Substitutions in a minibinder against an anaerobic reductase-activating protein

The target is the anaerobic ribonucleoside-triphosphate reductase-activating protein of Escherichia coli O157:H7.

Target sequence: MNYHQYYPVDIVNGPGTRCTLFVSGCVHECPGCYNKSTWRVNSGQPFTKAMEDQIINDLNDTRIKRQGISLSGGDPLHPQNVPDILKLVQRIRAECPGKDIWVWTGYKLDELNAAQMQVVDLINVLVDGKFVQDLKDPSLIWRGSSNQVVHHLR

Starting binder sequence: QSHMERVKKRFSEFKGNKELSDEAQEKLLKILEEFKDNPNPFNDEEFKKRINDEVMALVEDDEELVELLEELMDELRQ

Modelled complex:
């Protein structure tokens, strides 16, 4: 998979201080989405082992404690992203105890396939649903439109 | 308004425990006001990138200020 941006310290994409990864690739093509450059699965830069190792090291940093990681950008649950996302999430669960995992997806929870659900079974929070311009509500936190739901899974 | 009044109170409490430079206070207040004034902050990726870049600069200067900023952002999110 590819990614567009990694923030080792982020306070705006979920609760607490976080690591945040913006992946490439989105099938939703939502009108009014700010991240149009992330829609192509081959855009951005390769998600290497070195990048994965950096995320693990940052999550375990004792100088600036992170509450967890946010996975957003294009769609972390895009079928081409799922193998790398699953590996990353499994590694975080094994190597980063006590850190939460938040995922933003344009899919709805009830439409996810078995491979996508393997990721969901390992995360704390899923923010599901595509951005819908007609349902835009600036008062919402962590989501842009009222059709999107914050699912506290575990 | 009422959120900014609570933020100013939290600044006062932080200064009571630790001294913040005028520059650090100005940066923090600016970040919080820009976040509050943005009509769609959770979908404004350019805005979020700029805020995150400013937070990375603060980490270099004051790790305890980052903790205060996190607490104040949590208040604004509610």
């Amino acid at each position: 998979m590819n990614y567009h941006q990694y923030y080792p310290v982020d306070i705006v994409n979920g609760p607490g201080t976080r690591c945040t990864l913006f992946v490439s690739g989105c099938v939703h093509e939502c009108p009014g989405c700010y991240n149009k450059s992330t829609w192509r699965v081959n855009s951005g830069q390769p998600f290497t082992k070195a990048m994965e190792d950096q995320i693990i090291n940052d999550l375990n940093d004792t100088r600036i404690k992170r509450q967890g990681i946010s996975l957003s950008g294009g769609d972390p649950l895009h079928p081409q992203n799922v193998p790398d996302i699953l590996k990353l999430v499994q590694r975080i669960r094994a190597e980063c105890p006590g850190k939460d995992i938040w995922v933003w997806t344009g899919y709805k929870l009830d439409e996810l396939n078995a491979a996508q659900m393997q990721v969901v079974d390992l995360i704390n929070v899923l923010v599901d649903g595509k951005f819908v311009q007609d349902l835009k509500d600036p008062s919402l936190i962590w989501r842009g439109s009222s059709n999107q739901v914050v699912h506290h899974l575990r | 308004q009422s959120h900014m009044e609570r933020v100013k109170k939290r600044f006062s409490e932080f200064k009571g425990n630790k001294e913040l430079s005028d520059e650090a206070q100005e940066k923090l207040l600016k970040i919080l006001e820009e976040f509050k004034d943005n009509p769609n902050p959770f979908n404004d990726e350019e805005f979020k990138k700029r805020i995150n870049d400013e937070v990375m600069a603060l980490v270099e200067d004051d790790e305890e200020l980052v903790e205060l900023l996190e607490e104040l952002m949590d208040e604004l999110r509610q």

All structures and binding outcomes described here are computed, and none has been measured.

The first mutant carries the binder substitutions P39I, F42I, E45N and K49I. In its parent, the starting design, F42 rests against target I141 and W142, E45 meets target Y34, K49 grazes target Y7, and P39 has no stable partner. The mutant complex is predicted to be looser. It has no reliable pose, so loss of the aromatic ring is only a possible cause.

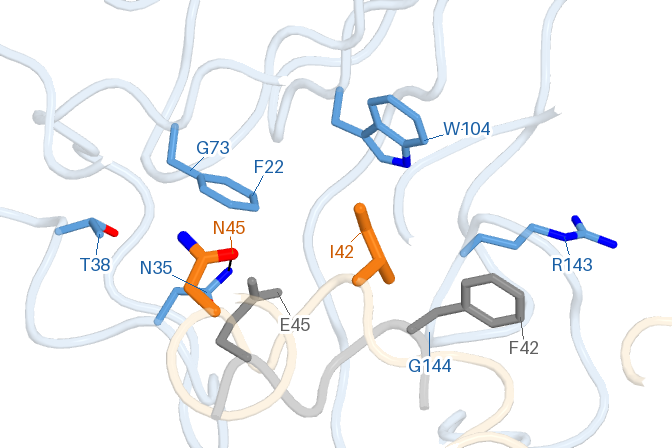
F42I and E45N with target F22, N35, W104 and R143, showing old side chains in gray, new ones in orange and target residues in blue. Only one of the repeated predictions is pictured each time, with dashes for its possible hydrogen bonds; the text follows the consensus of the predictions, so the two can differ.

F42L, N43S and E70S alter the same phenylalanine, an asparagine skimming target R143 and G144, and a glutamate hydrogen-bonded to target T17. The predicted effect on binding is a reduction. S70 bonds to the target backbone at G16 and T17, but L42 retains only target W142, and binder F35 and I51 leave target V12. Thinner hydrophobic packing may be responsible.

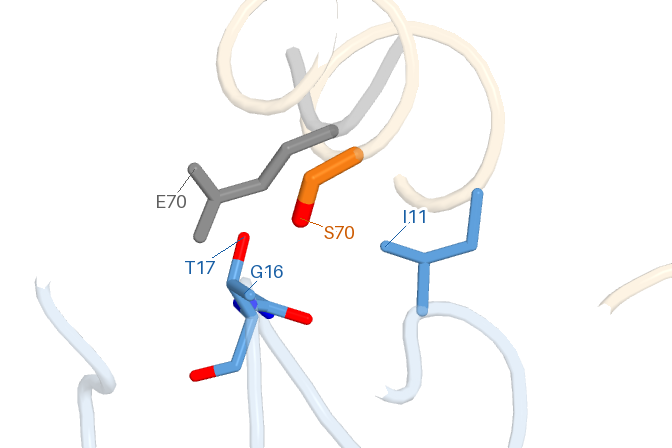
E70S with target I11, G16 and T17.

D53E, E63Q and E70Q change three acidic residues: D53 barely reaches target Y7, E63 forms a salt bridge with target R63, and E70 bonds to target T17. This mutant is expected to bind more strongly and becomes the parent. The longer E53 hydrogen-bonds to target Y7, Q63 bonds to the backbone of target K65, and Q70 adds contacts with target I11 and G16. Greater reach at 53 and a neutral amide beside the target backbone may both help.

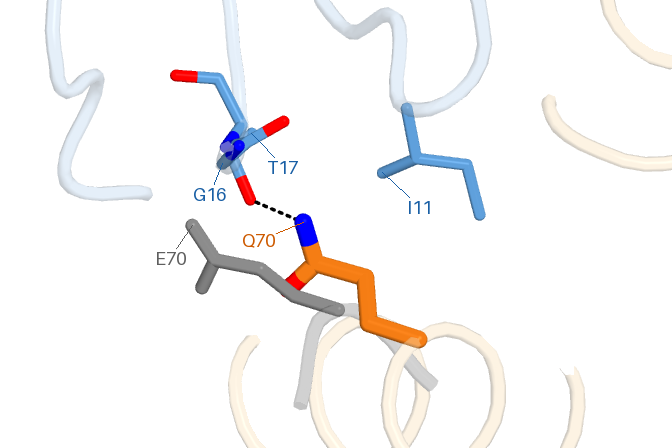
E70Q with target I11, G16 and T17.

K48Q, E53L and M56G fall in helix 3, where K48 bonds to target N13, E53 bonds to target Y7, and M56 covers target V9 and I11. The complex is predicted to be far looser than the parent's. No dependable pose emerges, but leucine cannot keep the bond to tyrosine, and glycine both removes packing surface and tends to destabilize helices.

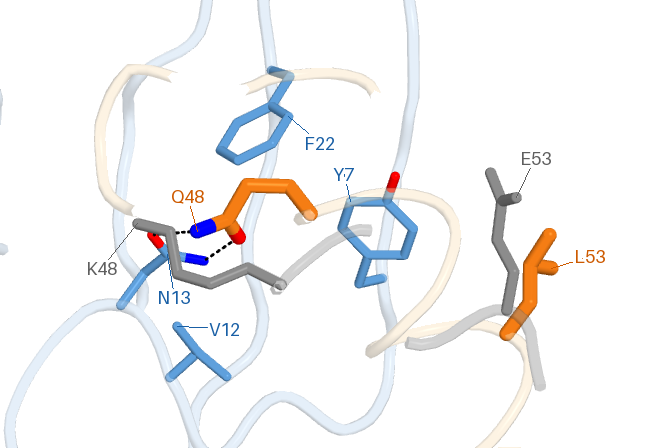
K48Q and E53L with target Y7, V12 and N13.

K48R and M73I are next combined with the reversions Q63E and Q70E. In the parent, K48 lies against target V12 and N13, Q63 against target I64, and Q70 and M73 against target I11. The computed effect is a large reduction in binding. The pose shifts, with R48 reaching target F22 and N35 while I73 still meets target I11. The bulkier arginine may favor a poorer placement, although its effect is not isolated.

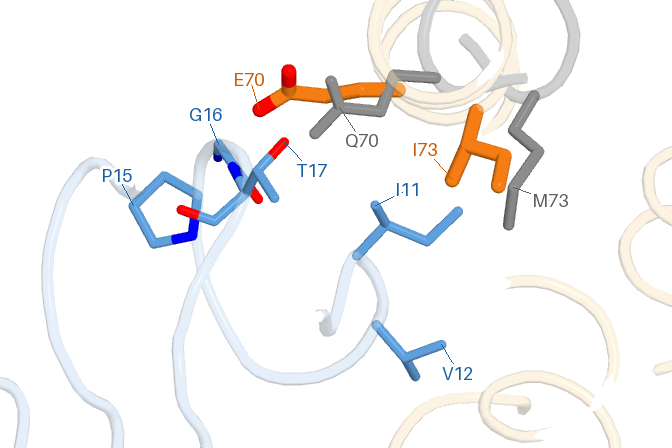
Q70E and M73I with target I11, V12, G16 and T17.

E45P, E60K and Q70R replace two glutamates with only marginal contacts and the glutamine bonded to target G16 and T17. This mutant is expected to bind more weakly than the parent. R70 bonds instead to the backbone of target I11, K60 grazes target I64, and P45 has no stable partner. Proline may disturb helix 3 and the preceding loop, whose contacts rearrange.

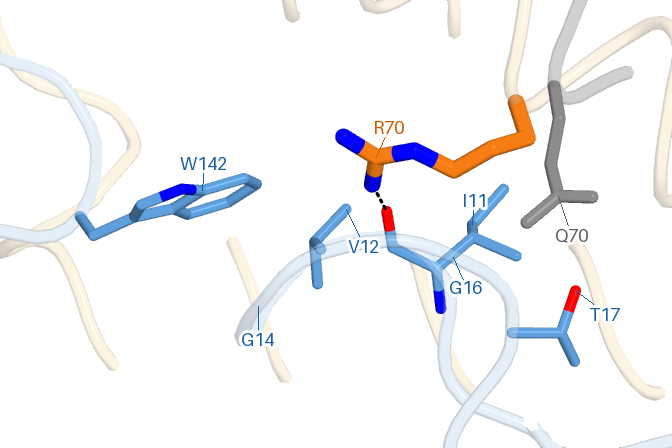
Q70R with target I11, G16, T17 and W142.

Another mutant combines H3L, F42W, M56A and Q63E. H3 has no lasting contact, whereas F42 meets target V12 and W142, M56 target V9 and I11, and Q63 target I64 and K65. The modelled complex is looser. In a shifted pose, W42 adds target I141 and E63 regains its salt bridge, but A56 loses contact and binder K48 no longer bonds to target N13. These central losses plausibly outweigh the gains.

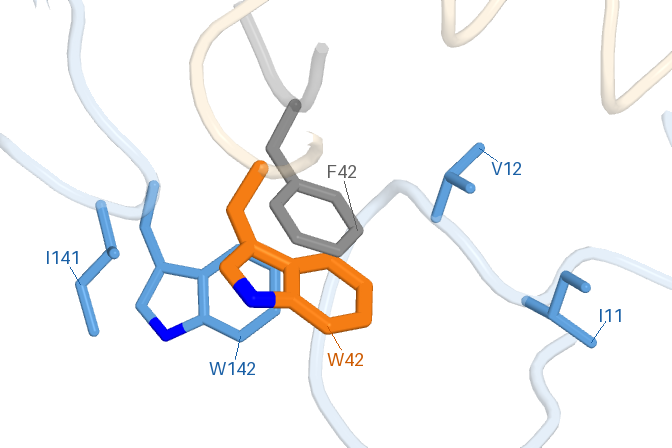
F42W with target I11, V12, I141 and W142.

K49Y, N52W, E53L and Q63Y replace three residues around target Y7, of which N52 also bonds to target D10, and the glutamine beside target I64. The predicted effect is a large reduction in binding. W52 still lies against target Y7, Y49 only brushes it, and Y63 meets target R63 and I64. The hydrogen bonds from binder positions 52, 53 and 63 vanish, suggesting that bulk is a poor replacement for matched polar groups.

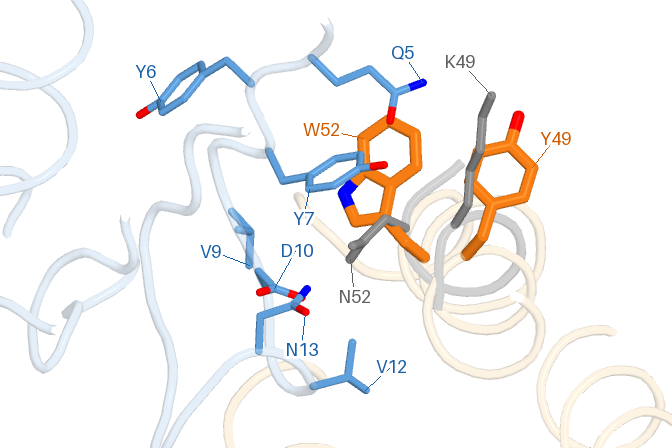
N52W and K49Y with target Q5, Y7 and D10.

K15R, E45P and E54D involve two residues without stable contacts and E45, which skims target N13 and F22. Weaker binding than the parent's is expected. P45 meets target Y34, while binder Q63 and Q70 lose their bonds to the target backbone. Proline is again a possible cause, but the local contacts do not explain these distant losses.

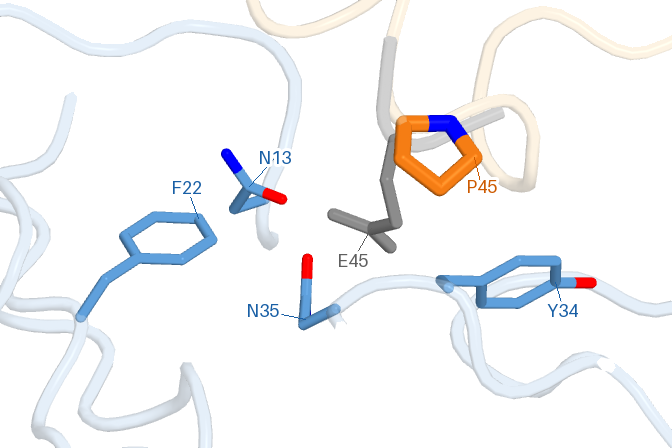
E45P with target N13, F22, Y34 and N35.

N40I, F42N, E45M and K49M span the binder loop and early helix 3. N40 bonds to the backbone of target P138, F42 lies against target V12 and W142, and the other two make glancing contacts. The complex is predicted to be much looser. Its pose is uncertain, but swapping the loop's polar and hydrophobic positions may deprive both of suitable partners.

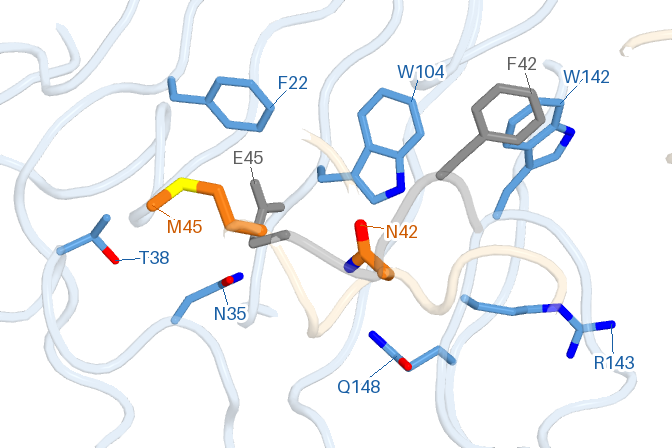
F42N and E45M with target F22, W104, W142 and R143, the old binder overlaid on the new pose.

Q63E, L68F and Q70R lie in helix 4, where Q63 bonds to target K65, Q70 bonds to target G16 and T17, and L68 has no lasting target contact. The computed effect is a large reduction in binding. No trustworthy pose is available to explain it; phenylalanine might disrupt the binder's own packing.

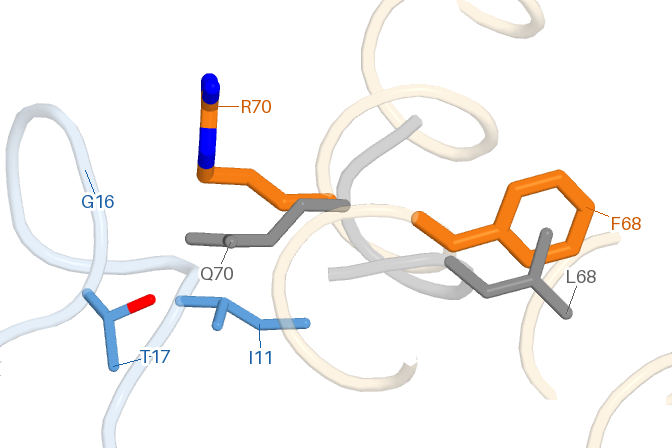
Q70R and L68F with target I11, G16 and T17.

M56L, D61L, L69Q and M73W replace both methionines resting on target I11, along with D61 and L69, which graze target I64 and I11 respectively. The mutant is expected to bind more weakly. W73 engages target I11 and V12, but L56 moves to target Y7 and P8, while L61 and Q69 offer little contact. Leucine's shape may fit poorly between target V9 and I11.

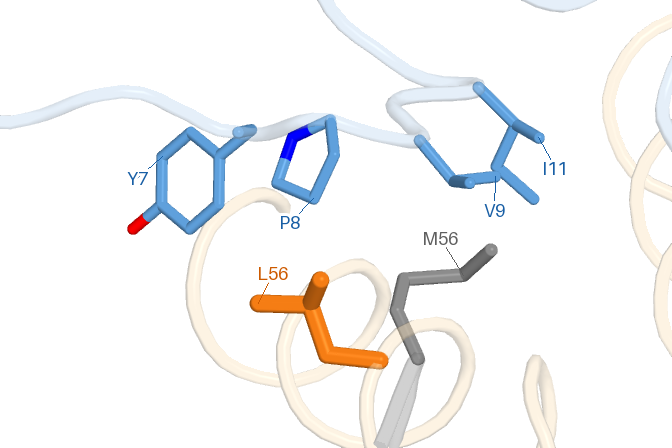
M56L with target Y7, P8, V9 and I11.

M56I, Q63E and Q70R change the methionine over target V9 and I11 and both glutamines bonded to the target backbone. The complex is predicted to be far tighter, and this mutant becomes the parent. I56 keeps both hydrophobic partners, R70 lies against target I11 and G16, and E63 makes little contact. Binder P39, M73 and R77 gain target P138, V12 and W142 respectively, so broader packing may explain the result. Since Q63E and Q70R also accompanied L68F, the contrast between those mutants lies with positions 56 and 68.

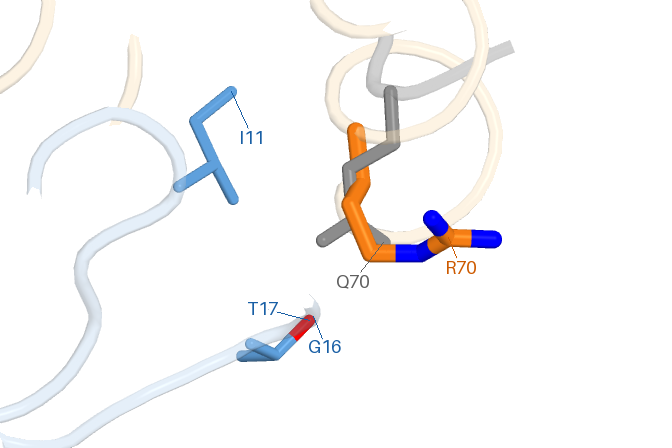
Q70R with target I11, G16 and T17.

R6L and E60A are then joined by the reversions I56M and R70Q. R6 has no stable partner, E60 touches target V9, I56 covers target V9 and I11, and R70 meets target I11 and G16. The predicted effect is an improvement, and all four substitutions are kept. A60 and Q70 preserve those contacts, M56 retains target I11, L6 stays out of contact, and binder E63 settles against target R63. These small differences do not clearly explain the gain.

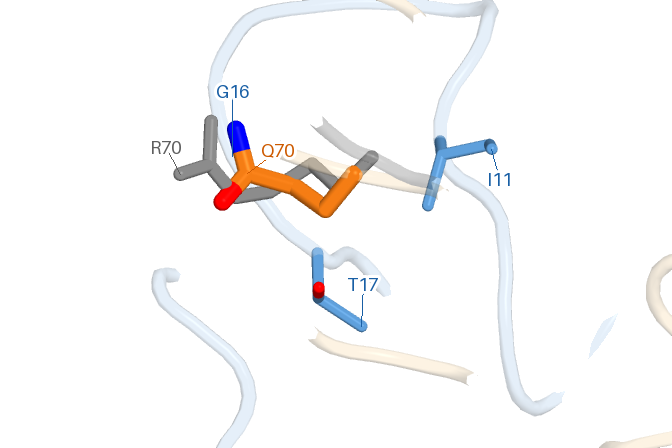
R70Q with target I11, G16 and T17.

This mutant is the best of the series, with a confidently modelled interface and far stronger predicted binding than the start, from which it differs by R6L, D53E, E60A and E70Q.

Final binder sequence: QSHMELVKKRFSEFKGNKELSDEAQEKLLKILEEFKDNPNPFNDEEFKKRINEEVMALVADDEELVELLQELMDELRQ

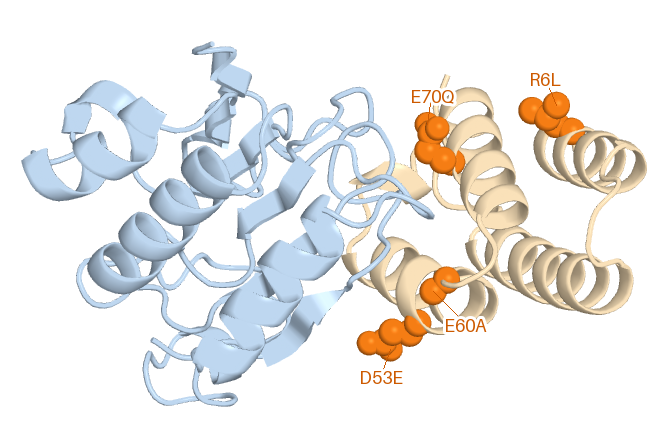
The final complex, with the target in pale blue, the binder in pale orange and side chains that differ from the start as orange spheres.

The predictions favor a binder that covers target V9, I11 and V12 with hydrophobic side chains: I51, methionine or isoleucine at 56, A60, V66 and M73. Around these they favor hydrogen-bonding groups, with binder K48, N52 and E53 paired to target N13, D10 and Y7. Binder N40 and N43 offer amides to the target backbone between P138 and R143, and binder R77 lies along target I141 and W142. Position 70 accepts glutamine or, in some backgrounds, arginine against target I11 and G16.

The predictions disfavor glycine, alanine or leucine at binder position 56, hydrophobic replacements at 40, 52 and 53, proline at 45 and phenylalanine at 68. Every mutant that replaces binder K48 or F42 also ranks lower, even though F42 has no stable contact in the final model. Because all substitutions come in groups, each of these preferences remains an inference.